# Side-chain swaps in a minibinder against anti-sigma F factor

A phenylalanine on a helix of the anti-sigma F factor from Oceanobacillus iheyensis was the landmark of this binding site. A 91-residue minibinder gathered side chains from its strands, a helix and a loop around that residue, while its third strand paired with a strand of the target.

Target sequence: MKNEMSLAFASVSENEAFARVAVASFITQLDPTMDELTEIKTVVSEAVTNSIIHGYHNEPHHKVYIECVLQDDEIEITIRDEGVGIKDIDEAREPLYTSKPELERSGMGFTIIENFMDSVEVISAPEKGTSVYMTKQLSKSKTVYN

Starting binder sequence: HPLVVKDGKLMLKVDMGGEELEVSWRFSTEAELIAGLRGAAFVAAAALLEFKEEKYRKVGRKFRKKLLAAKTAEELKEIIEEMIEAIEEAN

Predicted complex (target, then binder):
């Protein structure tokens, strides 16, 4: 079963709570644990804050976009902005993703996001915005410790 | 066209004070349709509760209660249409 949600909202700090509540309400249909729900809310908050503060410099007339896809017991979340992008990205060529060392140099808290999500991929370039693609497999699909 | 139910898919699209929400849900049984209608509308109602304007929060509280009490797809569709009208009036 595949369910989708999309959300577009202004780049104002008040919309962080709106965004994480909408995503949290949407994923409850997969019956996540309270820990998993809290982790997803934290990840959404971090990524949205990155777009508002770092992508848009707190300028309130831009948009942040969230796509959320639920399929089987996997959650896929994409958070996208059209802001300034992550600085100091290797100009050798526009790779479709940003390497982990570049993410760590960004200072945008991707360690927290990577700690909570099973995969994280960032596509960004200066003045091209940033897209953060994340996935998480719910624990009821994972091998239980023996 | 804010609520469309066709060909095993429901879609709810709302504009809440300029903030856009779209939820799409697939179903194959009546039970899944009921759960999908309630869940999609509940996302909107929950999001409304985060607005700073009381007029949106009132809509969220009113319709969250109604969505929880509904038992049929027809009841849910009527409630969702009412909620959409209330959101448009608040806009």

All structures and binding outcomes here were predicted by a computer model, and none was measured. The landmark was target F18, with A17, V21, A22, S25, F26 and Q29 on the same helical surface, and the paired target strand ran from K2 to F9. Each round made one or two swaps in the template, meaning the best design so far, and was judged against it.

## Round 1: E50F

Binder E50, on the first helix, lay against target A17, F18 and V21 before it was swapped for phenylalanine. The predicted effect was negative, and the starting design remained the template.

The new ring touched only target V21, and the binder shifted. Binder E22 gained contact with target A8, but binder M16 left target F18, and binder E19 lost target F9 and A10 while nearing the like charge of target E14. A rigid ring probably fitted this spot less well than flexible glutamate, despite the nonpolar surroundings.

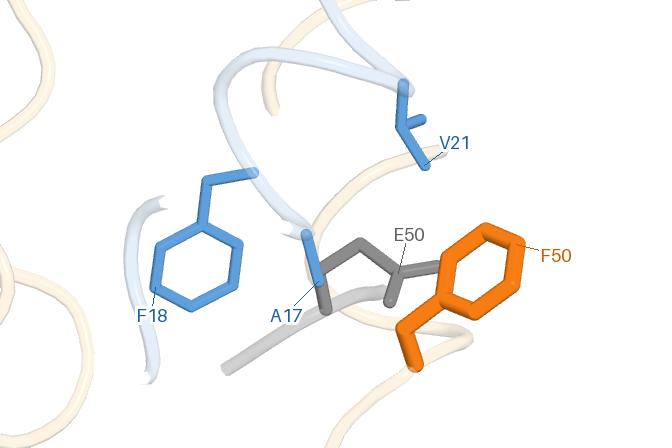
E50F beside target A17, F18 and V21, with the old side chain in gray, the new one in orange and target residues in blue. The close-ups each come from a single predicted structure, whose polar contacts are dashed; the discussion ignores those that don't recur across predictions.

## Round 2: L21E

On the binder's third strand, L21 rested on target M5 and L7. With glutamate in its place, computed binding went down sharply, and the swap was dropped.

The model could no longer place the binder reliably, so there were no trustworthy new contacts. A likely cause was the cost of taking a charged group out of water and setting it against nonpolar side chains.

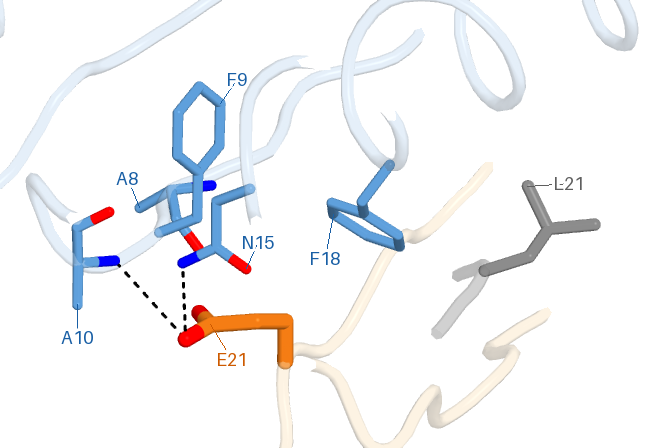
L21E, with the old binder laid onto the new pose and target A8, F9, A10, N15 and F18 drawn.

## Round 3: L21D and W25Y

Binder L21, the partner of target M5 and L7, became aspartate, while binder W25, which touched target N3, F26 and Q29, became tyrosine. The pair came out far behind in the prediction and was set aside.

No dependable pose emerged. A negative charge at position 21 could have been enough, as in the previous round, so the result said little about tyrosine.

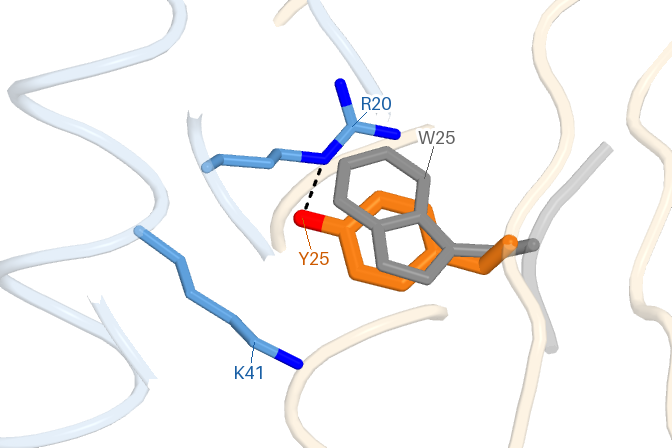
W25Y, with the old binder overlaid on the new pose and target R20 and K41 drawn.

## Round 4: W25L and F51V

Leucine replaced binder W25, the neighbor of target N3, F26 and Q29, and valine replaced binder F51, a loop residue leaning on target F18. The predicted effect was strongly negative, leaving the template unchanged.

The binder's placement was again uncertain. Shrinking two aromatic side chains may have removed too much packing at once, but their shares of the loss could not be separated.

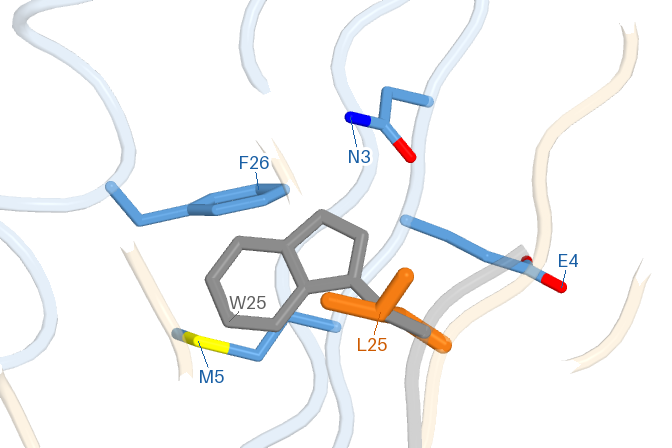
W25L, with the old binder superimposed on the new pose near target N3, E4, M5 and F26.

## Round 5: L21N and E22Q

Binder L21, over target M5 and L7, became asparagine, and binder E22, whose backbone hydrogen-bonded to that of target S6, became glutamine. Computed binding went down, and neither swap was kept.

The binder took a different pose. Its N21 touched target F9 and F18 and hydrogen-bonded to N15 and the A10 backbone, while its Q22 paired with target A8. The strand had apparently slid along its partner, perhaps because a polar residue at position 21 was poorly suited to the patch that leucine had covered.

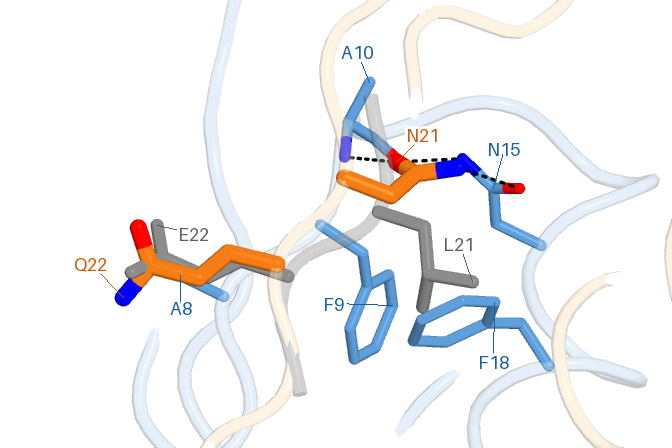
L21N and E22Q, with the old binder laid onto the new pose beside target A8, F9, A10, N15 and F18.

## Round 6: R26E

Binder R26, farther along the third strand, made a backbone hydrogen bond to target N3. A swap to glutamate reversed its charge and came out ahead in the prediction, so R26E entered the template.

Binder E26 kept that bond, settled against target K2 and hydrogen-bonded to the K2 backbone. An acidic side chain was plausibly a better neighbor for lysine than arginine had been, although no salt bridge appeared.

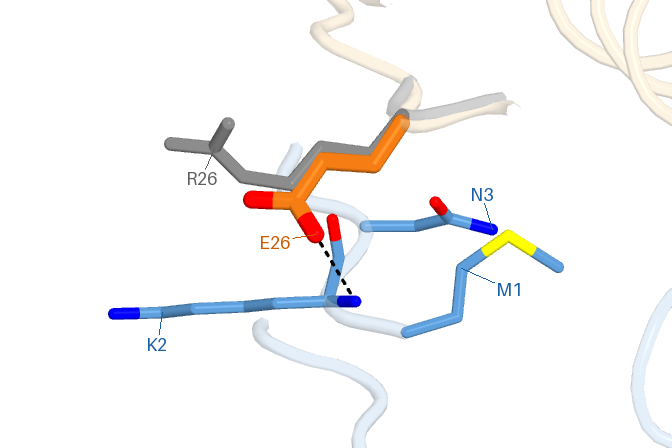
R26E next to target M1, K2 and N3.

## Round 7: W25N and A47V

Binder W25, spanning target N3, F26 and Q29, became asparagine, and binder A47, facing target F18 from the first helix, became valine. Computed binding went up by a wide margin, and both swaps were carried forward.

Binder N25 touched only target N3, whereas binder V47 reached target A22 as well as F18. Elsewhere, binder M16 lost target F18, and binder E19 lost its bond to the target A10 backbone. Valine may have filled space between the helices, or removing tryptophan may have eased the fit, but neither swap was tested alone.

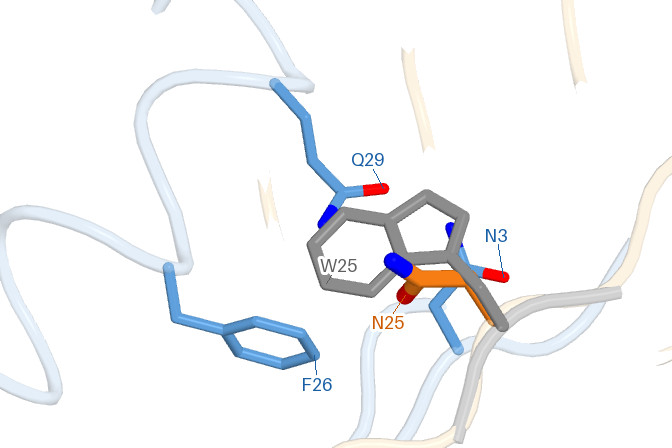
W25N with target N3, F26 and Q29.

## Round 8: E19I and S24T

Isoleucine replaced binder E19, which lay against target F9 and F18, and threonine replaced binder S24, which paired backbone to backbone with target E4. The predicted effect was slightly positive, and both joined the template.

Binder I19 contacted target L7 and F18, while T24 preserved the backbone pairing. Isoleucine probably suited these nonpolar neighbors, and both new residues are beta-branched, a shape that tends to favor strands. The small gain could have come from either.

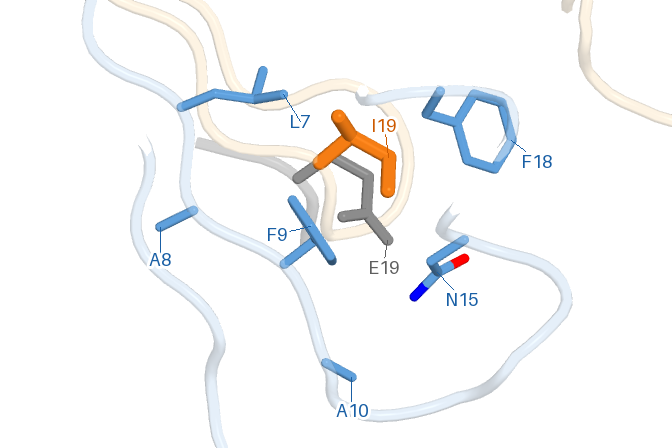
E19I among target L7, A8, F9, A10, N15 and F18.

## Round 9: N25E and S28K

Binder N25, in contact with target N3, became glutamate, and binder S28, a loop residue that only grazed target M1, became lysine. The variant came out about level in the prediction, so the template stood.

Binder E25 stayed on target N3 and added a hydrogen bond to target Q29, while the lysine remained at the fringe of target M1. Neither seemed to matter much, although opposing effects could have canceled.

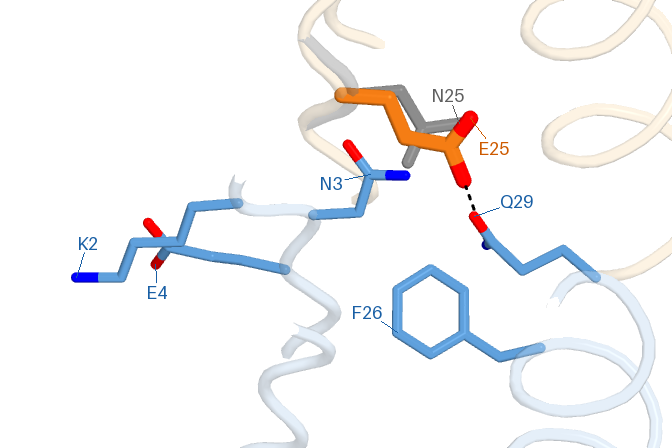
N25E near target K2, N3, E4, F26 and Q29.

## Round 10: N25E

The swap of binder N25, beside target N3, to glutamate was next made alone. Computed binding held steady, and the swap was not adopted.

The contact with target N3 and the hydrogen bond to target Q29 both recurred. Polar groups give up bonds to water when they bond to each other, which may explain why the added link brought no net gain.

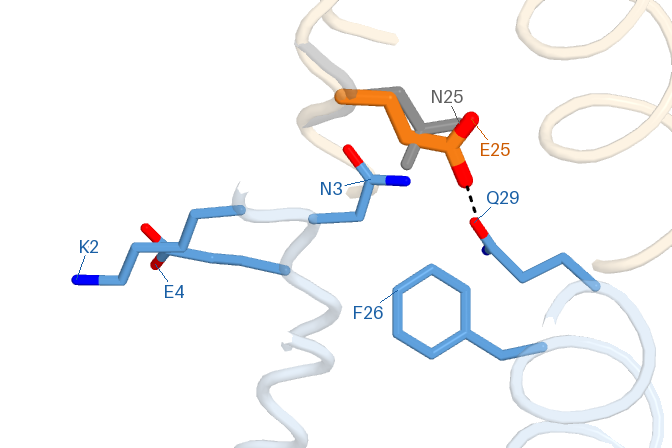
N25E as a single swap, with target K2, N3, E4, F26 and Q29.

## Round 11: E22Q

Binder E22, paired through its backbone with target S6, became glutamine. The predicted effect was neutral, and the template kept glutamate.

Binder Q22 made the same bond, which required no side-chain atoms. This tolerance suggested that L21N had been the main problem in round 5, though that round used an earlier template.

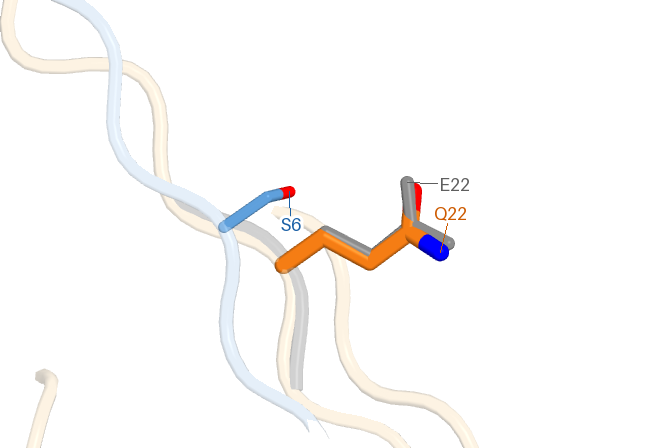
E22Q opposite target S6.

## Round 12: E22Q and N25E

The two preceding swaps were combined, at binder E22 across from target S6 and binder N25 against target N3. Computed binding hardly moved, and the template stayed.

Binder Q22 retained its backbone pairing, and binder E25 again touched target N3 and bonded to Q29. Swaps that were neutral separately showed no sign of cooperating.

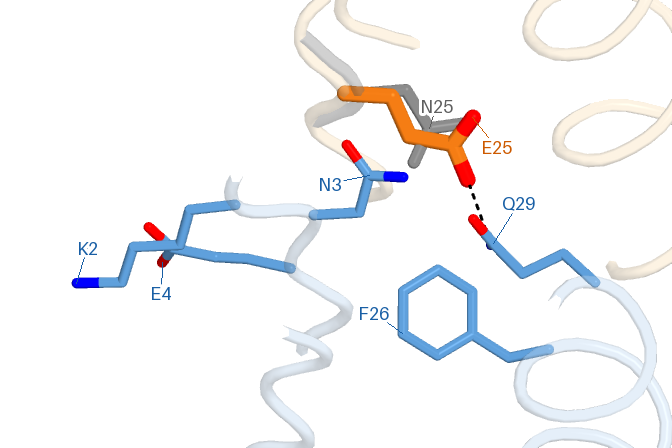
N25E in the double swap, with target K2, N3, E4, F26 and Q29.

## Round 13: D15Y and A45V

Binder D15 on the second strand became tyrosine, and binder A45 on the first helix became valine. Neither original residue had a lasting contact with the target. The variant ran roughly even with the template in the prediction and was not retained.

The new side chains also lacked stable target contacts. Binder F42 gained a backbone hydrogen bond to target S25, and binder A46 met target V21, possibly through a small adjustment of the helix, but without evident benefit.

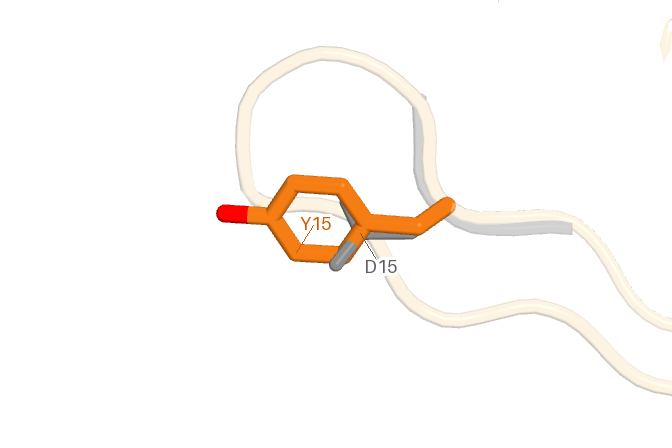
D15Y, with no target residue near enough to be drawn.

## Round 14: N25M and F51H

Methionine replaced binder N25, next to target N3, and histidine replaced binder F51, on target F18. The predicted effect was negligible, and neither swap was carried on.

Binder M25 reached target F26 as well as N3, while binder H51 made no consistent contact. Binder I19 traded target L7 for F9, and binder V47 lost target A22. Gains may have offset losses, or these contacts may each have counted for little.

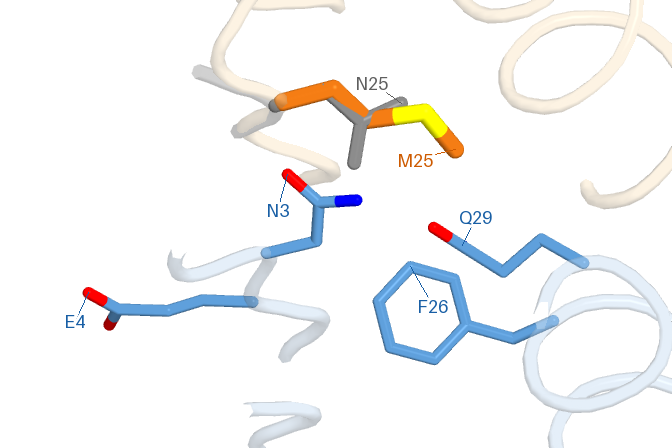
N25M alongside target N3, E4, F26 and Q29.

## Round 15: E22Q and N25Y

Binder E22, the backbone partner of target S6, became glutamine, and binder N25, touching target N3, became tyrosine. Computed binding stayed about the same, so the template was unchanged.

Binder Q22 held the pairing, and binder Y25 covered target N3, F26 and Q29, hydrogen-bonding to the last. Binder I19 lost target L7. Since a large ring was tolerated here, simple relief of crowding looked like an incomplete explanation for round 7.

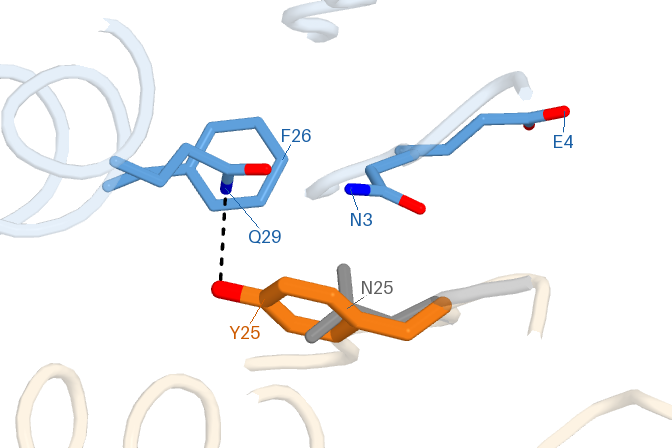
N25Y with target N3, E4, F26 and Q29.

## Round 16: S28K

Binder S28, which just brushed target M1, was swapped for lysine alone. The prediction showed no appreciable change, and serine stayed.

Binder K28 had no persistent target contact. This loop position probably lay too far out for its charge to matter.

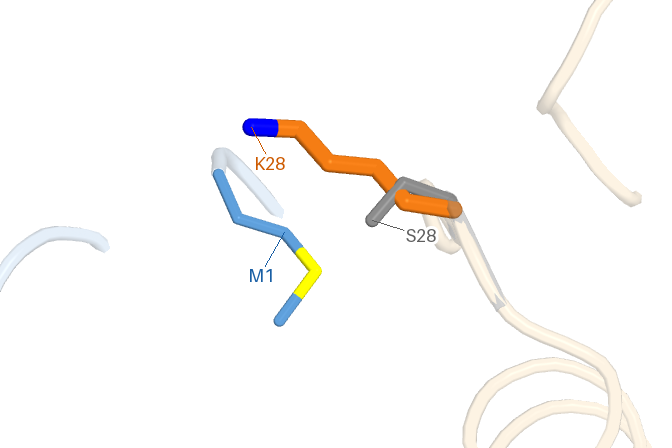
S28K near target M1.

## Round 17: E26D and F42M

Binder E26, which lay against target K2 and hydrogen-bonded with K2 and N3, was shortened to aspartate. Binder F42, in glancing contact with target S25, became methionine. The pair finished about level in the prediction and was not taken up.

Binder D26 kept glutamate's contacts, touched target M1 and added a backbone pairing with target K2. Binder M42 still only skimmed target S25. Either acid seemed acceptable at position 26, and the added contacts did not explain the flat result.

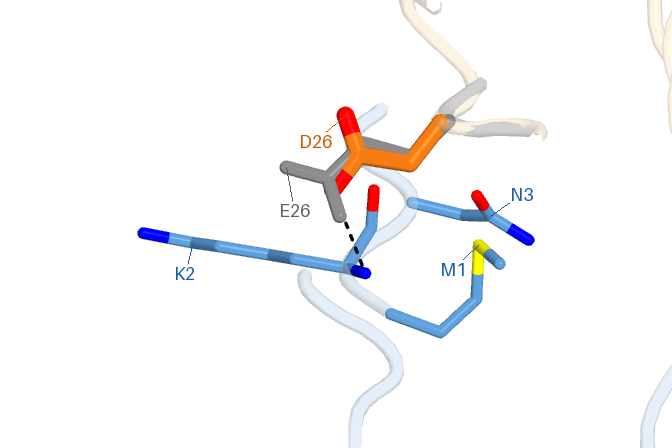
E26D beside target M1, K2 and N3.

## The resulting design

The best design overall was the template from round 8, carrying E19I, S24T, W25N, R26E and A47V. It came out far ahead of the start in the prediction, with a confidently modelled interface.

Final binder sequence: HPLVVKDGKLMLKVDMGGIELEVTNEFSTEAELIAGLRGAAFVAAAVLLEFKEEKYRKVGRKFRKKLLAAKTAEELKEIIEEMIEAIEEAN

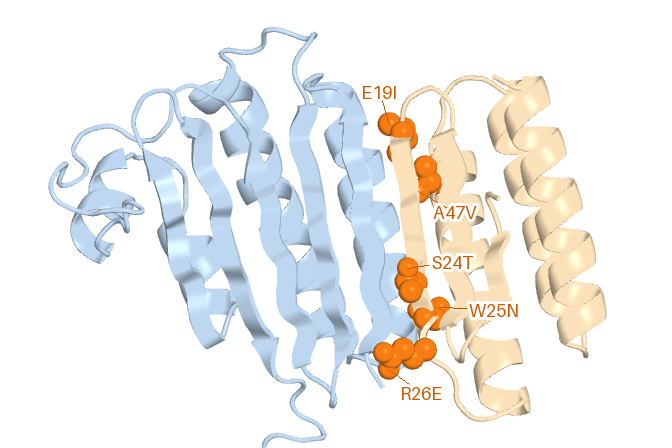
The whole final complex, with the target in pale blue, the binder in pale orange and side chains that differ from the start as orange spheres.

## What this target wants from a binder

The predictions favored a binder strand whose positions 20, 22 and 24 paired with the backbones of target A8, S6 and E4, with binder E20 also forming a salt bridge to target K63. Nonpolar side chains alternated with them: binder I19 on target L7 and F18, binder L21 on target M5 and L7, and binder V23 on target M5 and F26. Near target K2, glutamate at binder position 26 was preferred to arginine, and aspartate appeared comparable.

Against the target helix, the favored design used compact nonpolar residues, binder V43 and V47, with binder E50 and F51 also meeting target F18. The largest predicted gain came from A47V and W25N together. Afterward, binder position 25 accepted glutamate, methionine or tyrosine, and the swaps tried at 15, 22, 28, 42 and 45 made little difference.

The predictions argued against phenylalanine at binder position 50 and against shrinking W25 and F51 together in the starting design. Most consistently, they disfavored a charged or polar residue at binder position 21, where every variant that gave up leucine fell behind.